Designing a minibinder against a Tardiphaga DUF6894 protein

The target is a DUF6894 domain-containing protein from Tardiphaga sp.

Target sequence: MAVMENFTPARMRCRTMPRFFFHFVAKTLLEDEAGATFPDAEKALLHARVMAAELAQNDLLAGCAIVVANEAEDELFEIPLTCWAS

Starting binder sequence: NKRRKLEKAQEAIRKMMRKKLKKASTMEAKRRYRGASLGLQVILQKLMDEGKSPEEIMRMLQENIDQLLPGVEHAEELSKEAMRDVEKVLFQ

Every structure and every change in binding described here comes from computation, not from measurement.

Trial 1. What does Leu38→Phe, in the binder's second helix, do to the starting design?

Prediction: The modelled interaction gets stronger. Leucine rests against the target's Phe24 and Leu30, and phenylalanine keeps both while reaching Glu31 and Asp32. Nearby, binder Gln41 replaces Val42 against target Leu30, binder Gln45 meets target Lys27, and binder Arg34 loses a hydrogen bond to target His47. The ring may fit this hydrophobic patch better than leucine does. This design becomes the parent, the running best on which substitutions are made.

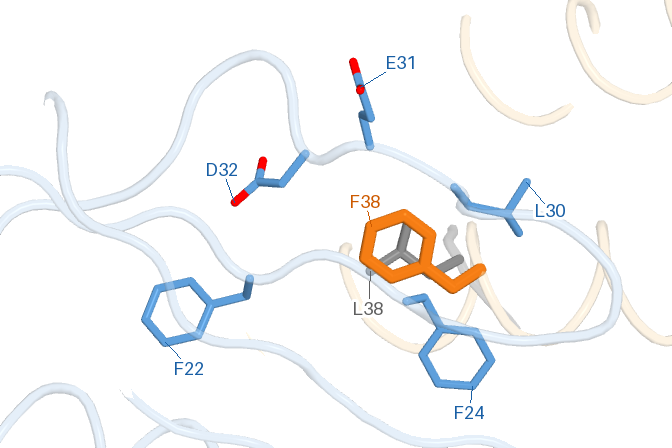
Leu38→Phe, with the old side chain in gray, the new one in orange, and target Phe22, Phe24, Leu30, Glu31 and Asp32 in blue. Throughout, dashed lines are the polar contacts of just the one model drawn; the text goes by what most predictions agree on, which may be fewer bonds.

Trial 2. How does the design respond to Lys20→Gly in the binder's first helix?

Prediction: It scores above the parent. Neither lysine nor glycine has a steady contact with the target here, and the only change elsewhere is that binder Gln45 leaves target Lys27, so the contacts do not explain the gain. Gly20 is carried forward with Phe38 in the new parent.

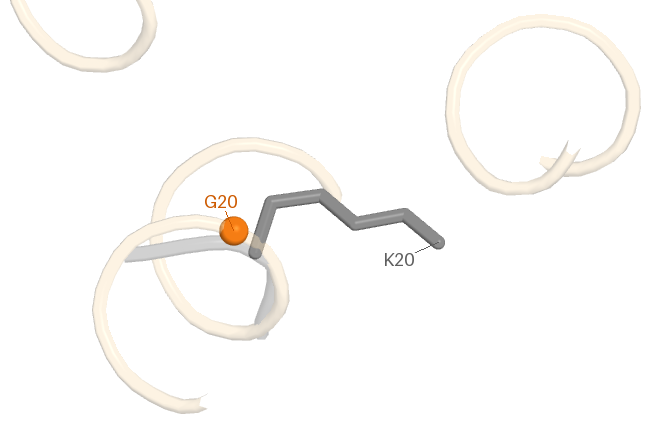
Lys20→Gly, with no target residue near enough to be drawn.

Trial 3. What follows from Phe38→Val in the binder's second helix?

Prediction: The score is about level, and the parent keeps Phe38. Valine still meets target Phe24 and Leu30 but falls short of Glu31 and Asp32, while binder Arg34 loses touch with target Met51. This suggests that the ring's longer reach is dispensable. Valine has the same partners that leucine had, so the contacts alone do not explain why phenylalanine outscores leucine yet ties with valine.

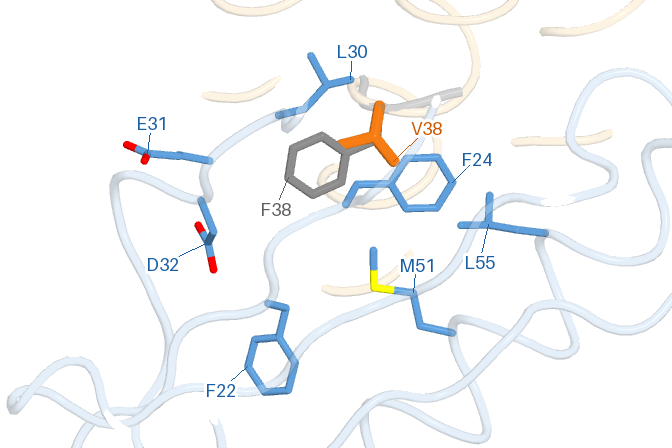
Phe38→Val among target residues that include Phe24, Leu30, Glu31 and Asp32.

Trial 4. What is the effect of Arg31→Gln, earlier in the same binder helix?

Prediction: The design is less likely to bind, by the model, and the parent stays. Arginine lies along the target's helix at His47, Val50, Met51 and Glu54, forming a salt bridge with Glu54. The shorter, neutral glutamine only grazes the target's Phe22, Phe38, His47 and Met51. Binder Met27 also shifts from target His47 to Ala36, and binder Arg34 leaves target Met51. The site probably needs arginine's reach, its charge, or both.

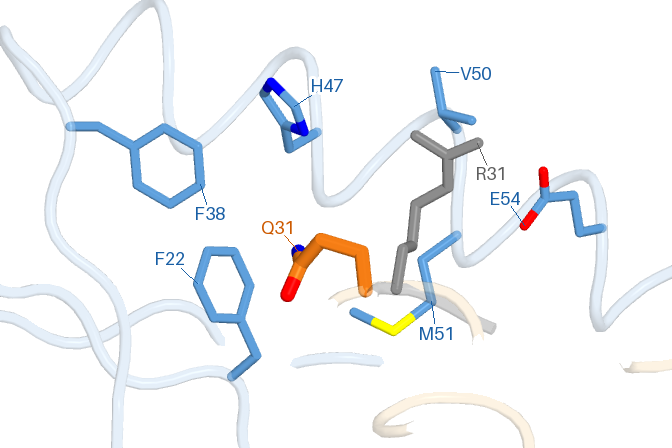
Arg31→Gln beside the target's Phe22, Phe38, His47, Val50, Met51 and Glu54.

Trial 5. How does Lys46→Gln, late in the binder's second helix, compare with the parent?

Prediction: The two score about the same, and Lys46 stays. Lysine donates a hydrogen bond to the backbone of target Leu60, whereas glutamine only brushes that residue. The bond seems to add little, perhaps because water can satisfy a loop backbone about as well.

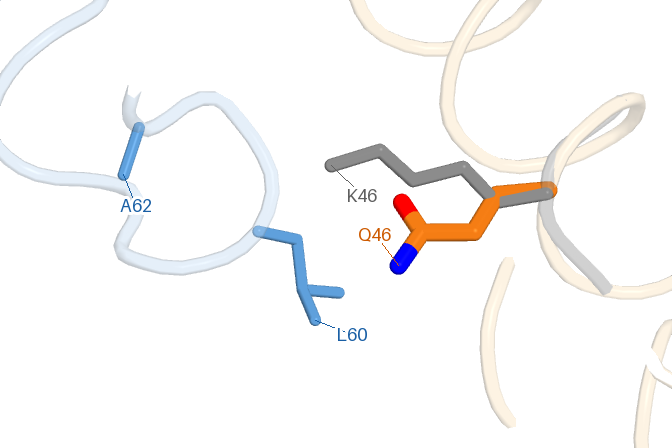
Lys46→Gln near target Leu60 and Ala62.

Trial 6. What happens with Gly39→Trp in the middle of the binder's second helix?

Prediction: There is a large predicted loss, and the substitution is dropped. Glycine sits just within reach of target Leu61, while tryptophan presses against Leu55, Asn58 and Leu61. Binder Arg32 loses its packing and salt bridge with target Glu54, and binder Phe38 trades target Glu31 for Met51. Binder Gln45 gains a hydrogen bond to target Thr28, but binder Glu11 comes close to the like charge of target Glu33. The bulky ring probably forces the binder to sit differently, at a cost its new contacts cannot repay.

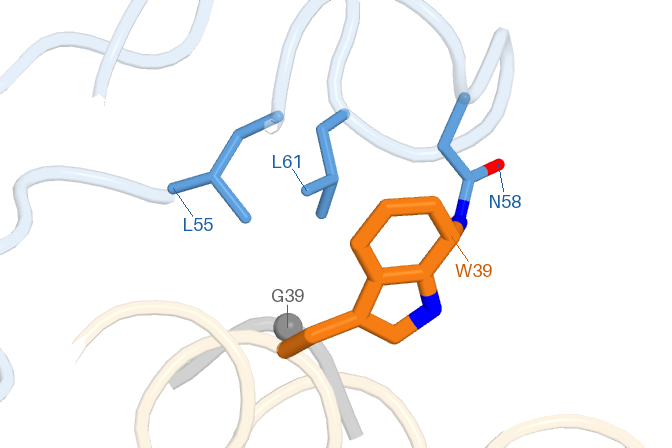
Gly39→Trp with target Leu55, Asn58 and Leu61.

Trial 7. One helical turn earlier in the binder, what does Gly35→Leu do?

Prediction: The modelled interaction gets much weaker, so Gly35 remains. Glycine lightly touches target Met51 and Leu55, and leucine makes fuller contact with both and with Glu54. However, binder Arg31 and Arg32 no longer lie against target Glu54, and binder Arg34 parts from target Met51. Having no side chain here likely lets the binder and target helices come close enough for those arginines to settle.

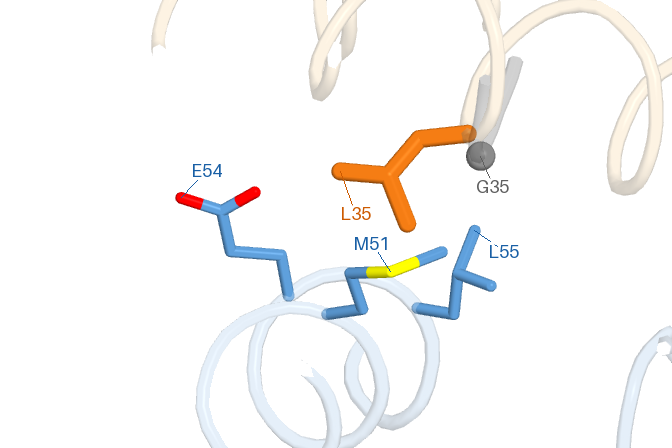
Gly35→Leu opposite target Met51, Glu54 and Leu55.

Trial 8. How does the binder fare with Gly39→Leu?

Prediction: It is inferior by the score, and Gly39 is retained. Leucine contacts target Asn58 and Leu61, where glycine only skimmed Leu61. As with tryptophan, binder Arg32 loses its packing and salt bridge with target Glu54, and binder Phe38 leaves target Glu31. The penalty is smaller than tryptophan's, which fits a tight space where the cost rises with side-chain size.

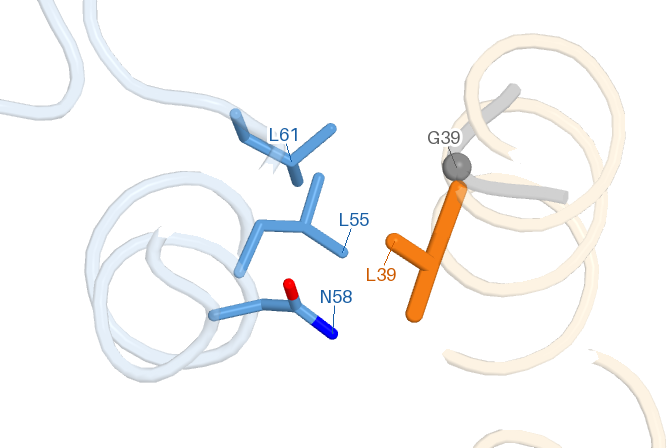
Gly39→Leu alongside target Leu55, Asn58 and Leu61.

Trial 9. What comes of Met60→Glu in the binder's third helix?

Prediction: Modelled binding is essentially unchanged, and the parent stands. Methionine makes only glancing contact with the target's Leu60, and glutamate has no steady partner on the target. The position appears peripheral enough to accept a negative charge.

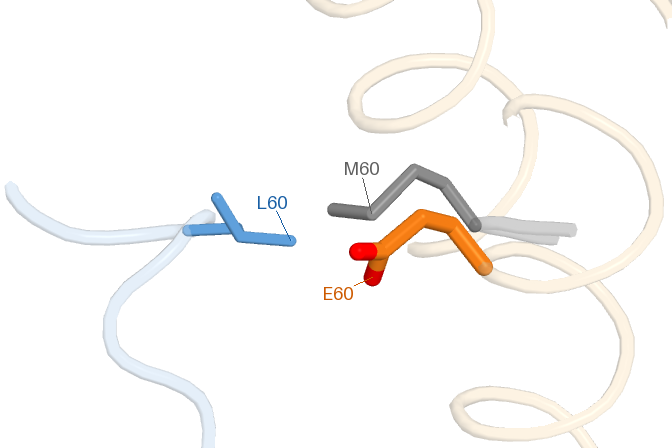
Binder Met60→Glu near the target's Leu60.

Trial 10. Toward the end of the binder's second helix, what is the effect of Asp49→Glu?

Prediction: There is no clear predicted gain or loss, so Asp49 stays. Both acids form a salt bridge with target Lys27. The flexible lysine can presumably accommodate glutamate's extra methylene group, leaving the charge pair much as it was.

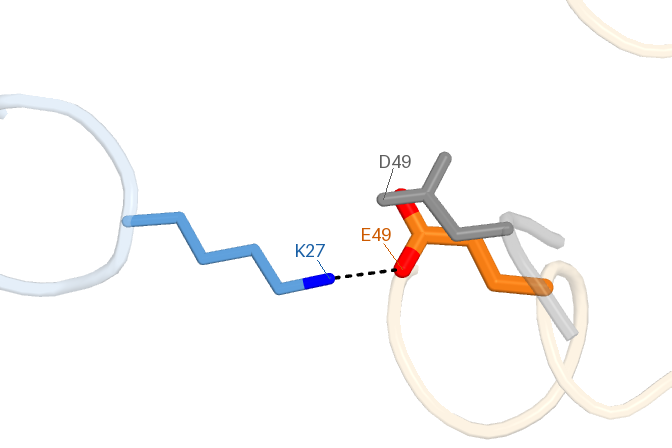
Asp49→Glu with target Lys27.

Trial 11. Where does Phe38→Lys leave the binder relative to the parent?

Prediction: It scores below the parent and is set aside. Lysine keeps contact with target Phe24 and Leu30, and exchanges the ring's packing against Glu31 and Asp32 for a hydrogen bond to the Glu31 backbone. Valine gives up that same packing without penalty, so the likelier cause is lysine's charge. Partly burying it beside a hydrophobic patch may cost more than the hydrogen bond returns.

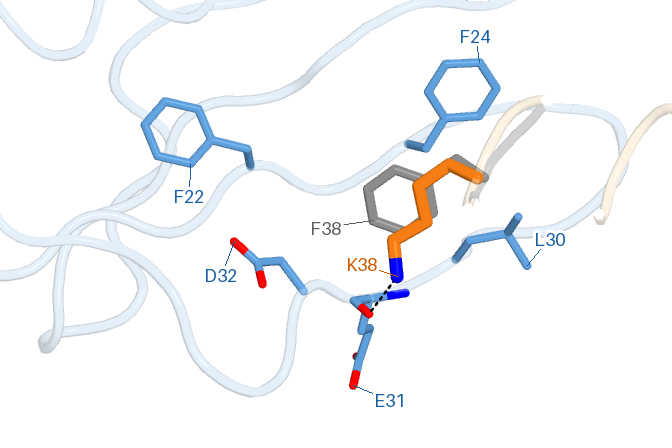
Phe38→Lys amid target Phe22, Phe24, Leu30, Glu31 and Asp32.

Trial 12. What does the model make of Arg31→Tyr in the binder's second helix?

Prediction: The design is far inferior by the score, and Arg31 is kept. Tyrosine lies against target His47 and Val50 but lacks arginine's contacts with Met51 and Glu54, including the salt bridge. Binder Arg32 also loses its packing against target Glu54. A rigid, neutral ring apparently cannot stand in for a flexible chain with a positive tip.

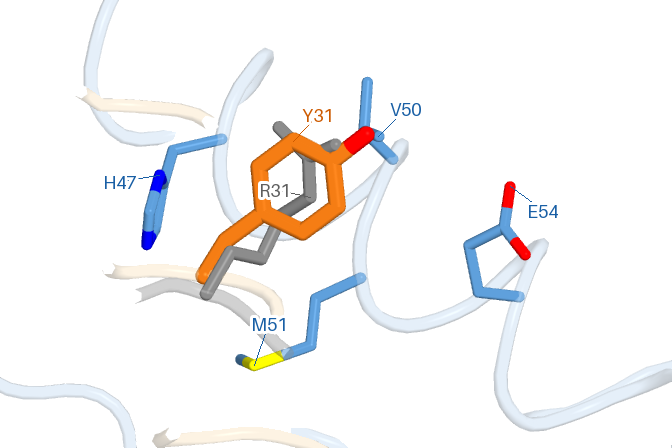
Arg31→Tyr facing target His47, Val50, Met51 and Glu54.

Trial 13. What happens when Lys46→Glu reverses a charge on the binder?

Prediction: The design is about as likely to bind as the parent, by the model, and does not replace it. The hydrogen bond to the backbone of target Leu60 disappears, and glutamate finds no lasting contact. Taken with the glutamine result, this suggests that neither the bond nor the positive charge matters much.

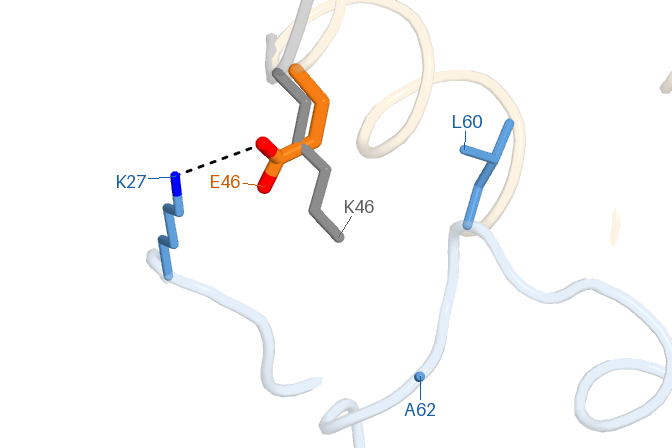
Lys46→Glu with target Lys27, Leu60 and Ala62.

Trial 14. How does Arg34→Trp, in the binder's second helix, affect the design?

Prediction: The modelled interaction gets weaker, and the parent keeps Arg34. Arginine nestles against target Phe22, Asp32 and Met51, with a salt bridge to Asp32 and a hydrogen bond to the backbone of the target's Gly35. Tryptophan keeps that packing and spreads onto target Gly35, Ala36 and His47, but makes neither polar interaction. Binder Phe38 also loses target Glu31. Matched charge and hydrogen bonding seem to be worth more here than broader coverage.

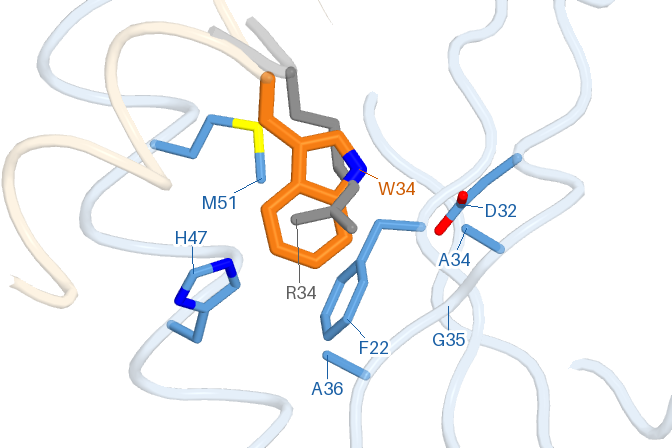
Arg34→Trp among target residues that include Phe22, Asp32, Gly35, Ala36, His47 and Met51.

Trial 15. What results from Arg31→Ser in the binder?

Prediction: The predicted loss is large, and serine is not adopted. It makes only faint contact with target His47, Met51 and Glu54, so arginine's packing and salt bridge are both gone. No other contacts change, which points to Arg31 itself as the source of the loss. Glutamine, tyrosine and serine all remove charge and packing together, so the two contributions cannot be separated.

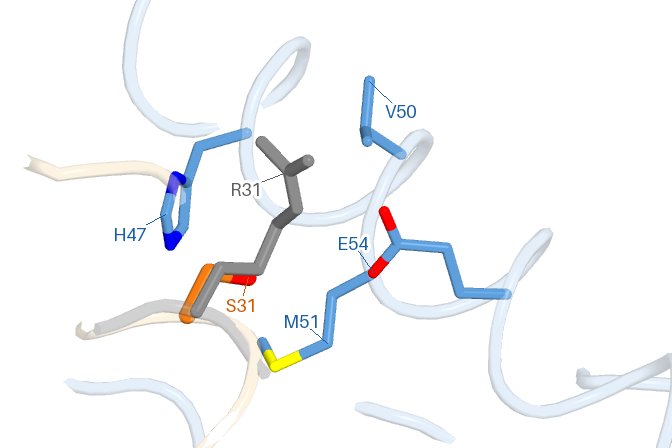
Arg31→Ser across from target His47, Val50, Met51 and Glu54.

Trial 16. At the neighboring binder position, what does Arg32→His do?

Prediction: The score hardly moves, and the parent is unchanged. Histidine still leans on target Glu54 but lacks arginine's salt bridge to it, and binder Ile43 loses contact with target Leu61. Binder Arg31 already pairs with that glutamate, which may make the charge at position 32 redundant.

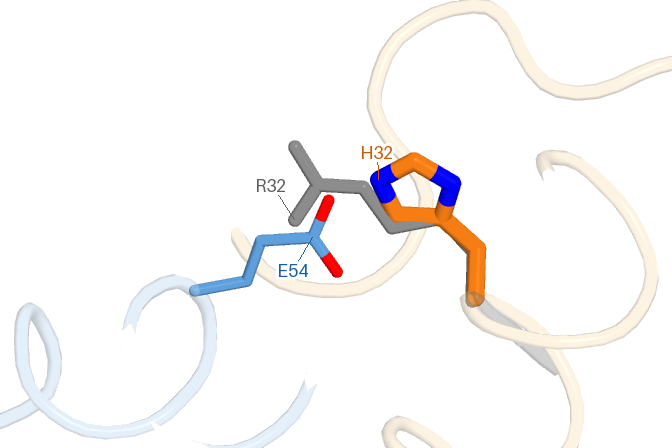
Arg32→His next to target Glu54.

Trial 17. How does the binder score with Arg32→Phe?

Prediction: It is roughly even with the parent, so Arg32 stays. Like histidine, phenylalanine touches target Glu54 without a salt bridge, and binder Ile43 again leaves target Leu61. Since this bridge appears expendable, its loss is unlikely to explain the penalties at binder position 39. There it is more plausibly a sign of a displaced helix.

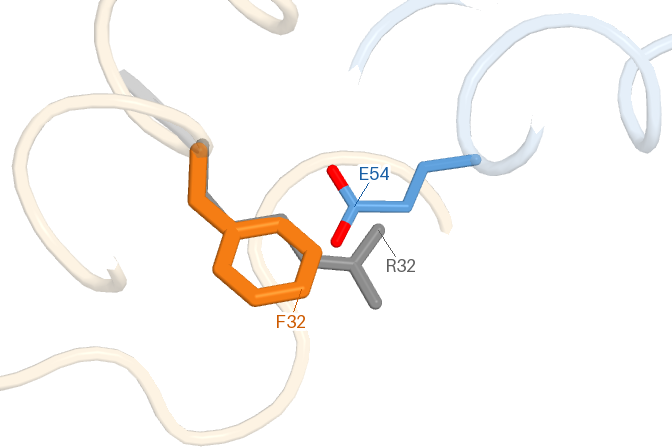
Arg32→Phe beside target Glu54.

Trial 18. What is the outcome of Gly35→Val in the binder's second helix?

Prediction: The design is much less likely to bind, by the model, and glycine stays. Valine presses on target Met51, Glu54 and Leu55, a surface that glycine scarcely reaches. Binder Arg31 and Arg32 lose their packing against target Glu54, binder Phe38 swaps target Glu31 for Met51, and binder Lys46 settles against target Leu60. Valine and leucine both suit a hydrophobic surface chemically, so lack of room is the probable trouble.

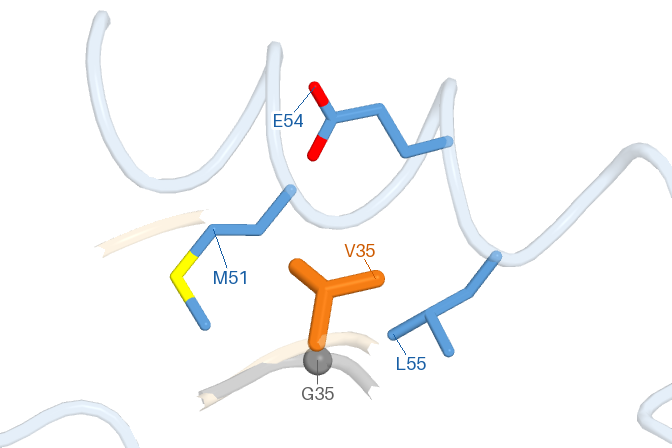
Gly35→Val with target Met51, Glu54 and Leu55.

Trial 19. What does Met60→Leu do in the binder's third helix?

Prediction: The modelled interaction holds about steady, and Met60 is retained. Methionine's marginal contact with the target's Leu60 gives way to no consistent contact at all. With leucine and glutamate scoring alike, this position seems to contribute little to the interface.

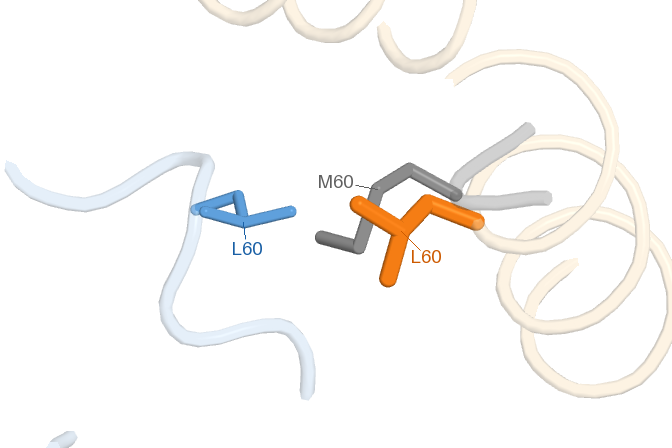
Binder Met60→Leu shown with the target's Leu60.

The best design overall is the parent from trial 2, carrying Leu38→Phe and Lys20→Gly. It scores far above the starting design, and its interface is predicted with confidence.

Final binder sequence: NKRRKLEKAQEAIRKMMRKGLKKASTMEAKRRYRGASFGLQVILQKLMDEGKSPEEIMRMLQENIDQLLPGVEHAEELSKEAMRDVEKVLFQ

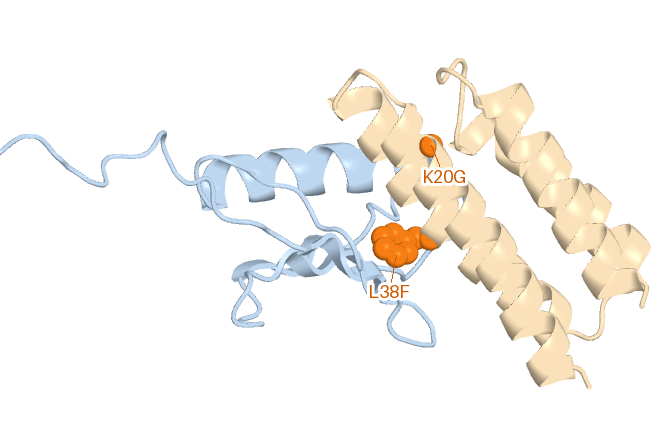
The whole final complex, with the target in pale blue, the binder in pale orange, and the substitutions Leu38→Phe and Lys20→Gly as orange spheres.

The predictions favor a binder that lays its second helix close against the target, anchored by Arg31 and Arg34. Arg31 runs along target His47, Val50 and Met51 to pair with Glu54. Arg34 pairs with target Asp32 and hydrogen-bonds to the backbone of target Gly35. Both sites appear to want a long, positively charged side chain. Binder position 38 favors an uncharged, hydrophobic side chain against target Phe24 and Leu30: phenylalanine scores above leucine, and valine does about as well as phenylalanine. Glycine is favored at binder positions 35 and 39, probably because it allows a close approach, and at position 20 for reasons the contacts do not reveal.

Binder positions 32, 46 and 60 tolerate the substitutions tried, and position 49 accepts either acid opposite target Lys27. The modelled interface also places binder Met27 against target His47, binder Gln41 against target Leu30, and binder Val42 and Ile43 across target Phe24, Ala26, Leu60 and Leu61, while binder Asn64 and Gln67 hydrogen-bond to target Asn58. These positions are not varied, so their preferences remain open.

The predictions argue against replacing binder Arg31 or Arg34 with a neutral residue, putting lysine at position 38, or adding bulk at positions 35 and 39, even when the larger side chain touches more of the target.